Sequence variants of a minibinder against RadC

The target is the DNA repair protein RadC from Bacillota, or possibly one domain of it: MPKKNDFKLDVVSVRLVKDAPIYSEHTFNNPADIAAVMGDCMCQFDREVVCVVNLRSDLKPINVHFASVGSLNEAMAHPRELFKSSILSNAASMMLIHCHRGKGMLTS

The starting minibinder is: SLIQPHRLRSGPVLELELLYNPGRGAYAVLIPLEGISESEIEEVRRIVRRAVRDFKREVEEAEAQ

The predicted pose of the binder on its target:
Amino acid sequence: MPKKNDFKLDVVSVRLVKDAPIYSEHTFNNPADIAAVMGDCMCQFDREVVCVVNLRSDLKPINVHFASVGSLNEAMAHPRELFKSSILSNAASMMLIHCHRGKGMLTS
Amino acid sequence: SLIQPHRLRSGPVLELELLYNPGRGAYAVLIPLEGISESEIEEVRRIVRRAVRDFKREVEEAEAQ
Repeated sequence: MPKKNDFKLDVVSVRLVKDAPIYSEHTFNNPADIAAVMGDCMCQFDREVVCVVNLRSDLKPINVHFASVGSLNEAMAHPRELFKSSILSNAASMMLIHCHRGKGMLTS
Repeated sequence: SLIQPHRLRSGPVLELELLYNPGRGAYAVLIPLEGISESEIEEVRRIVRRAVRDFKREVEEAEAQ
């Protein structure tokens, strides 16, 4: 069909794309359990990791978004990226979880 | 954990829950989002950034003793 316009306006969709799920032998239906499960997972990485767990109004998890891999404070410098998955998920709340690796564990 | 109440311009009070697991070296912050407008996200970010920085400093000082 011939075009009648000299101008174009692209139409896009916005969506979250699934990656590989996280599995756990423990339940993660509340923030304390979620923090424990994600702490175990993330602290196995060779570097510092930050994730966002998006939550329903009943505080059950919707999904997890790894917002940063690497430096300790850089996720907080990029608010658009930090809150992006929460906005797209229509989350009632979010958990920001950070595993600090490379610092000595003096007690525990 | 540390709770930092802060009243946003639209009325909601932002209360953060901060968790630290010393066995894992992991920090978690629960950030309520309901009732917060998108125009207030930058204000929320500043509050969260400060709270996390202060909490991590407290933990690091405790571990360095």

All structures and effects on binding described here are computed, not measured.

The first mutant carries L33Q in a loop of the starting design, the initial template, whose placement on the target is too uncertain to assign contacts. Against the template, it loses on predicted affinity. Its own placement is also uncertain, so the loss is unexplained.

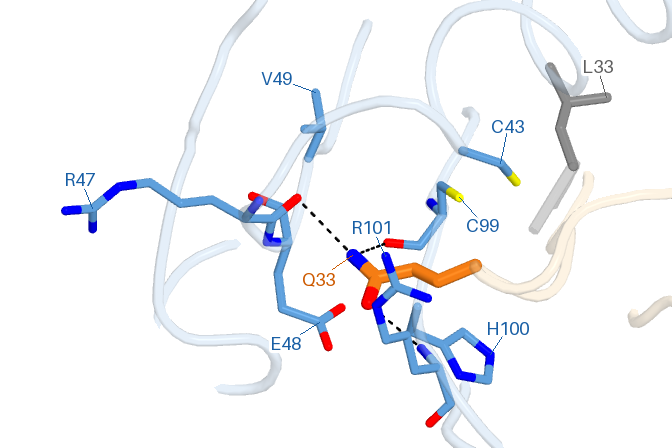
L33Q near target C43, R47 and H100, with the template laid onto the mutant's pose, the old side chain in gray, the new in orange and target residues in blue. Throughout, dashed lines are the polar contacts of just the one model drawn; only those that persist from model to model count as bonds in the text.

I31K alters the binder's third strand, where I31 has no reliable contacts. The mutant is predicted to bind less strongly than the template. No dependable complex emerges to show why.

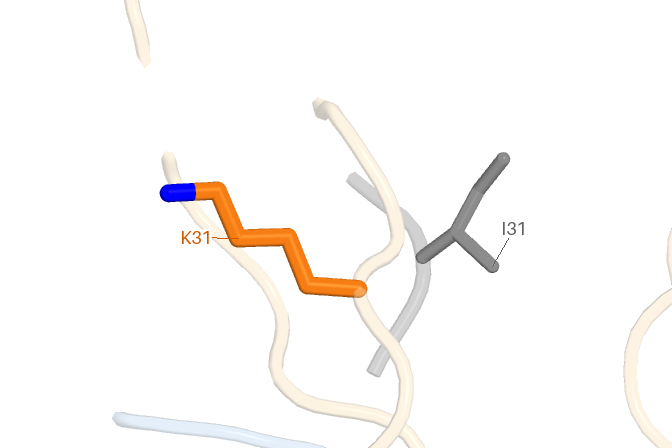
I31K, with the template laid onto the mutant's pose and no target residue close enough to draw.

L33Y puts an aromatic ring in place of the loop leucine, whose partners are undefined. Modeling suggests that the binder loses affinity. The tyrosine cannot be located with confidence either.

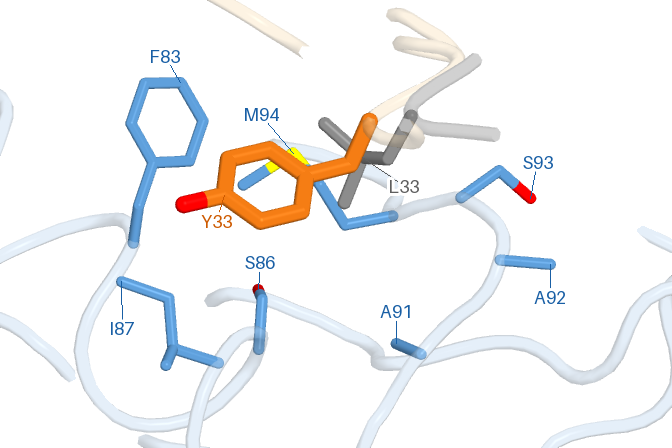
L33Y with target F83, S86, I87 and A91 to M94.

I31T and E34M change the third strand and the following loop, again without known contacts. Modeled together, they appear to impair binding. The pose stays unresolved, and neither mutation can be blamed alone.

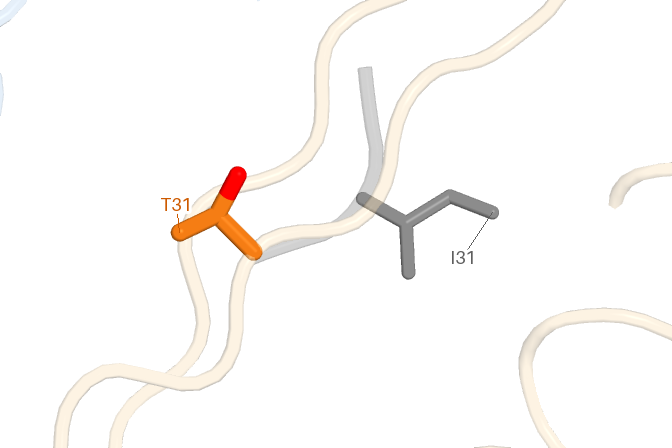
I31T, with the template laid onto the mutant's pose and no target residue within drawing range.

A26T, in the third strand, is evaluated with E42W, in the helix; neither original residue has an assignable partner. This binder is predicted to bind far more strongly and becomes the template. The complex is now well defined, with T26 against target G39, H98 and C99, and W42 against target P79. Added packing at separate sites may fix the binder's orientation, although the share due to each mutation is unknown.

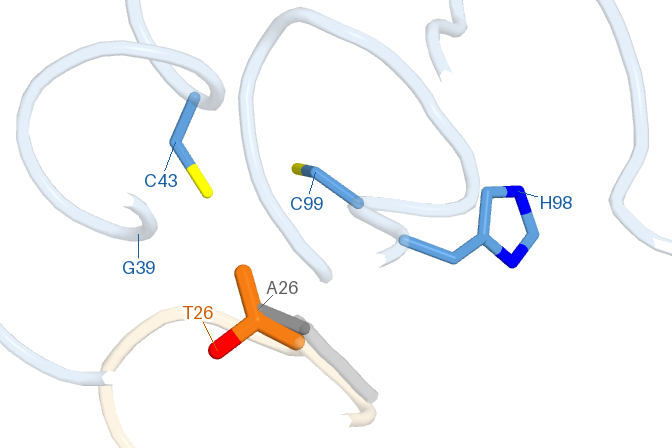
A26T with target G39, C43, H98 and C99.

L33P replaces a leucine that now rests on target F83, S93 and M94 and forms a backbone hydrogen bond with target A92. With this mutation, we see much looser predicted binding. The defined pose disappears. Proline lacks an amide hydrogen and restricts the backbone, and the earlier results with glutamine and tyrosine suggest that leucine's aliphatic shape also matters.

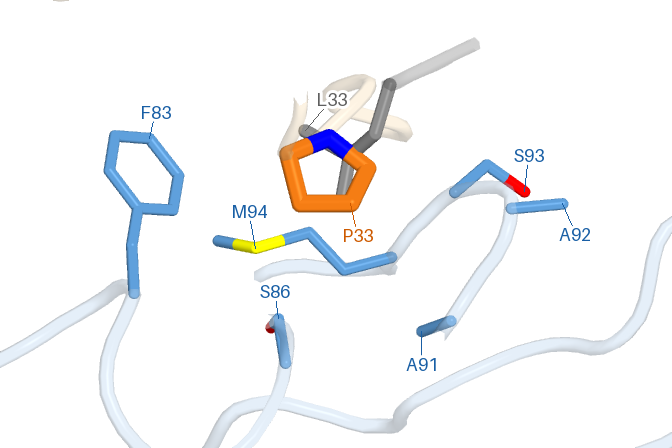
L33P with target F83, A92, S93 and M94.

R24Q and V29K are introduced together. Binder loop residue R24 forms a salt bridge with target D40 and touches G39 and C43, while binder V29 pairs its backbone with target L96 and packs against it. Against the template, the mutant loses heavily on predicted affinity. It cannot be placed reliably, plausibly because a charge pair is removed, a charge enters a nonpolar contact, or both.

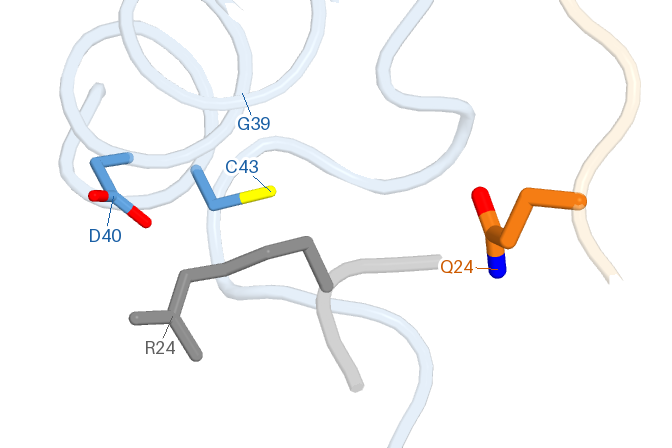
R24Q laid onto the template's pose, with target G39, D40 and C43.

N21D and G23A alter the binder's second strand and the next loop, at residues with no persistent target contact. The mutant is predicted to bind more strongly than the template, and both mutations are carried forward. D21 only grazes target A36, and A23 makes no lasting contact. Nearby, binder R24 leaves target C43, packs against A36 and hydrogen bonds to its backbone, so the benefit may come indirectly from a repositioned loop.

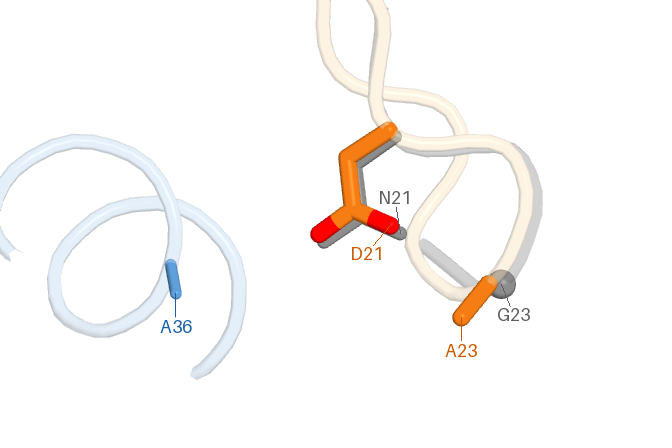
N21D and G23A with target A36.

V44Q and R45M change the helix, where V44 touches target F83, and R45 lies against target M76 and P79 and hydrogen bonds to the M76 backbone. Modeling suggests that the binder loses affinity. Q44 has no stable partner, while M45 keeps the packing and reaches target F83 but cannot donate the hydrogen bond. Small packing gains elsewhere apparently fail to offset these losses.

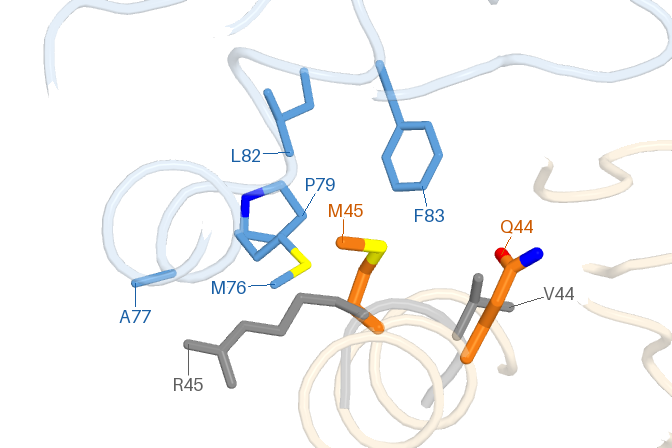
V44Q and R45M with target M76, P79 and F83.

I31W enlarges a strand residue that meets target M94 through both packing and a backbone hydrogen bond. As modeled, it appears to impair binding severely. W31 keeps those interactions and also reaches target M76 and F83, so the contacts alone do not explain the result. The indole may be too bulky for the space.

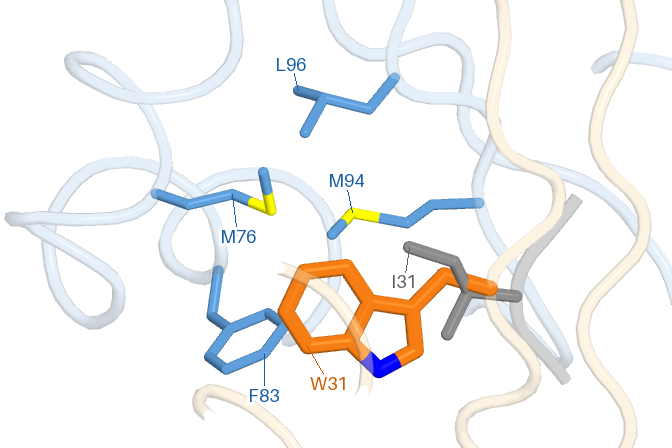
I31W with target M76, F83, M94 and L96.

T26I is evaluated with I31V; in the template, T26 touches target C99 and I31 pairs with target M94. This binder is predicted to bind more weakly. I26 adds contact with target G39 and C43, and V31 retains the interactions with M94. Loss of the threonine hydroxyl or poorer filling by valine could be responsible.

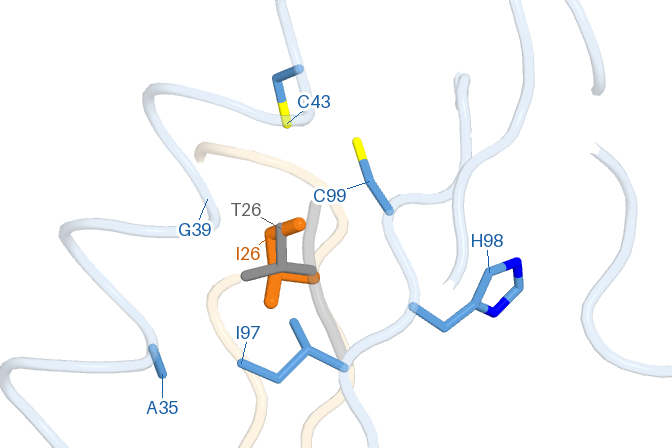
T26I with target G39, C43, H98 and C99.

I31P and E34H replace residues that pack against target M94 and A92, respectively, and hydrogen bond to them through the backbone. With this pair, we see much looser predicted binding. No credible pose remains. Proline probably disrupts the strand pairing, although the histidine may contribute.

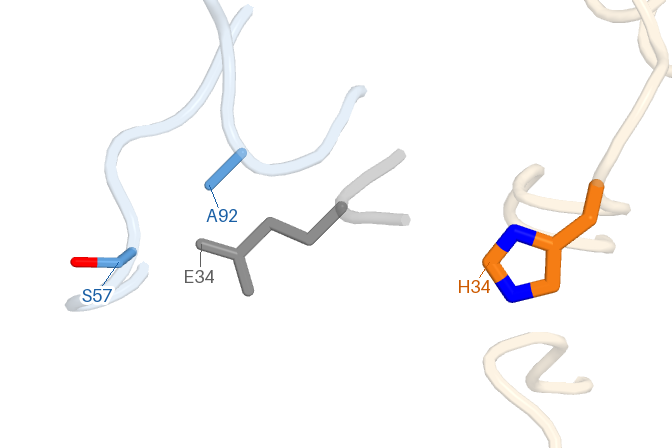
E34H laid onto the template's pose, with target S57 and A92.

G25A and V52S alter a strand glycine whose backbone bonds to that of target H100, and a helix valine resting on target L72. Against the template, the mutant loses substantially on predicted affinity. A25 keeps the backbone bond and touches target R101, while S52 trades L72 for a hydrogen bond to H100. Binder R24, T26 and V29 all give up contacts, which suggests an unfavorable shift of the interface despite new contacts elsewhere.

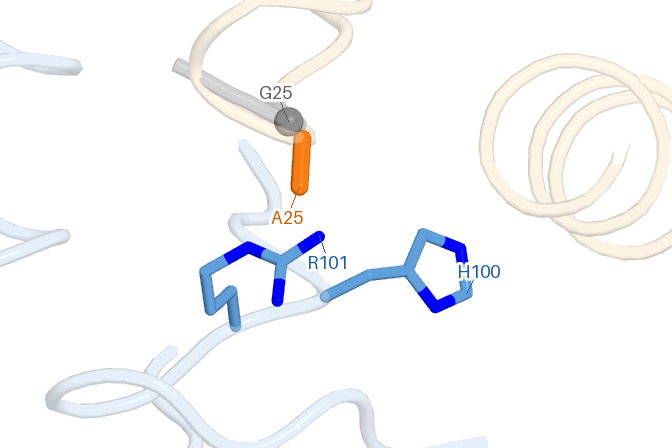
G25A with target H100 and R101.

I31N changes the partner of target M94, and K56I changes a helix residue that just brushes target H98 and H100. The mutant is expected to bind less strongly than the template. N31 stays paired with M94 and I56 meets target L72, but binder V29 stops packing against target L96, and binder R45 moves off target M76. A polar amide may suit the nonpolar surroundings of position 31 poorly, though its effect is not isolated.

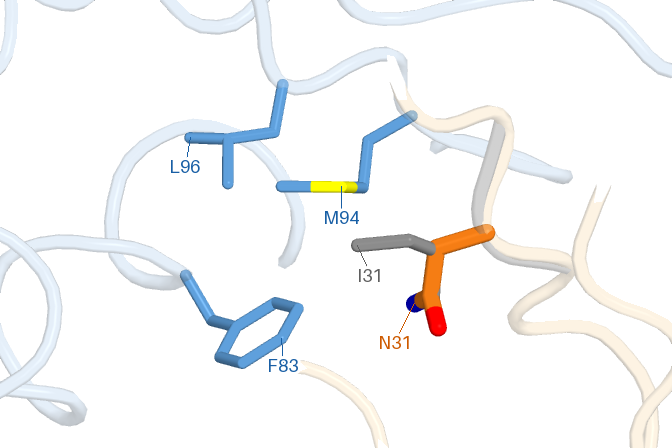
I31N with target F83, M94 and L96.

V29I and K56H replace the valine against target L96 and the lysine near target H98 and H100. Modeling suggests a large loss of affinity. I29 keeps the backbone bond but no longer packs against L96, and H56 only skims H100. Position 29 may have little room for an extra carbon, but the histidine could share the blame.

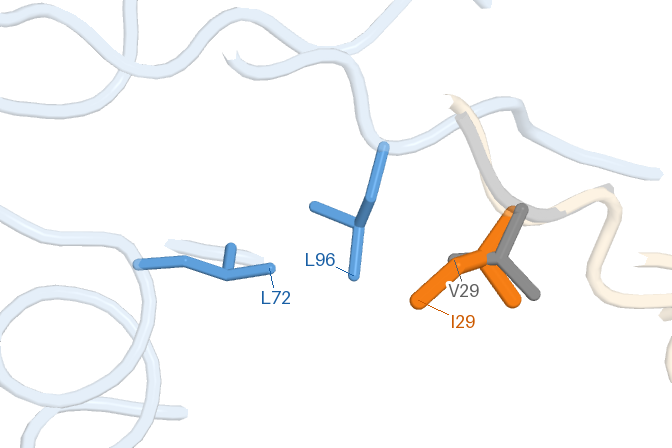
V29I with target L72 and L96.

Y27L replaces a strand tyrosine that lies against target H100 and pairs its backbone with target H98. In the model, it appears to impair binding greatly. L27 preserves the pairing but loses H100, and the hydrogen bonds from binder R24 to target A36 and from binder E34 to target A92 also vanish. The aromatic ring may help seat the whole strand.

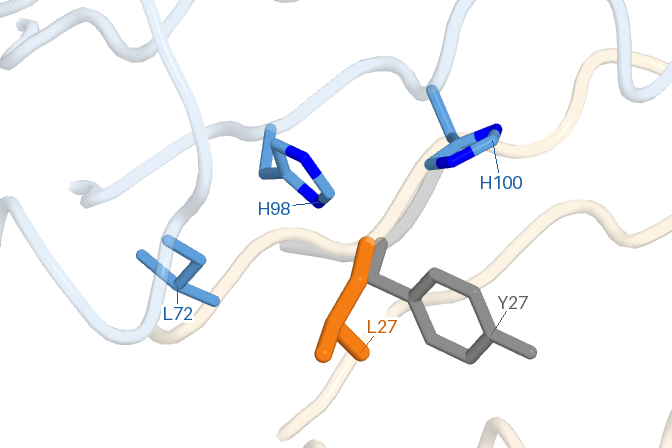
Y27L with target L72, H98 and H100.

I41L is evaluated at a helix position touching target P79 and F83. This binder is predicted to bind more strongly and becomes the template. L41 contacts only F83, so added contacts do not account for the gain. Leucine's greater helix propensity, or a better fit against the ring, might.

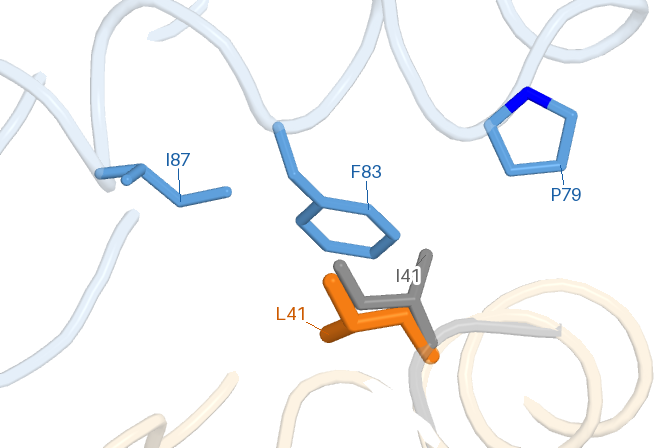
I41L with target P79, F83 and I87.

R24K and L33R change the arginine that engages target A36, G39 and D40 and the leucine seated on target F83, S93 and M94. With both introduced, we see much looser predicted binding. The binder no longer adopts a trustworthy pose. Lysine keeps the charge but may not reproduce arginine's hydrogen bonding, and arginine at position 33 brings a charge to a largely nonpolar patch.

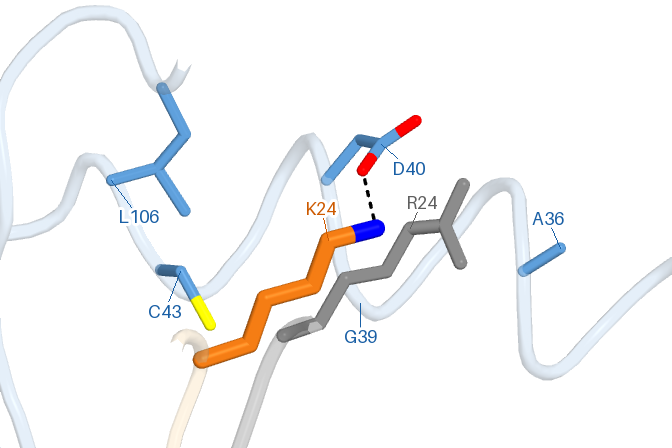
R24K with target A36, G39, D40 and C43.

The best design overall carries N21D, G23A, A26T, I41L and E42W. It has a confidently modeled interface and is predicted to bind far better than the starting design.

Its sequence is: SLIQPHRLRSGPVLELELLYDPARGTYAVLIPLEGISESELWEVRRIVRRAVRDFKREVEEAEAQ

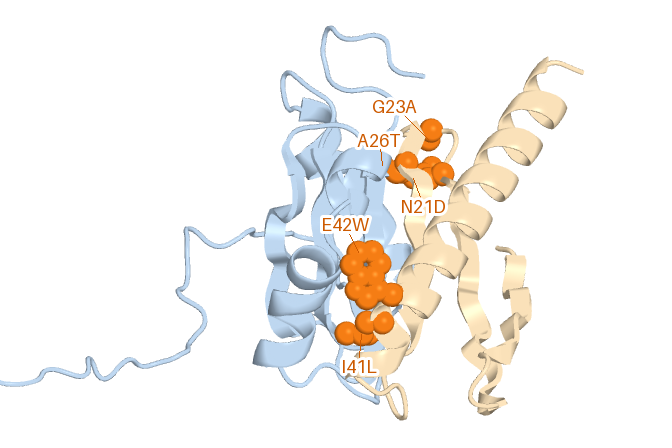
The final complex, with the target in pale blue, the binder in pale orange and side chains that differ from the start as orange spheres.

The predictions favor a binder that lays a strand along the target's own, with backbone hydrogen bonds from binder Y27, V29 and I31 to target H98, L96 and M94, continued by binder L33 and E34 to target A92. Among the residues tried, single mutations support tyrosine at binder position 27, isoleucine at 31 and leucine at 33. Paired mutations point, less directly, to threonine at 26, valine at 29 and arginine at 24 opposite target D40, with D21 and A23 nearby.

On the binder's helix, they favor covering the nonpolar surface formed by target L72, M76, P79 and F83, using leucine at 41, tryptophan at 42, valines at 44, 48 and 52, and an arginine at 45 that also bonds to the target backbone. Of these, only position 41 is tested alone. They disfavor proline where backbones pair, polar or charged residues at nonpolar contacts, and extra bulk at position 31, even when it touches more of the target.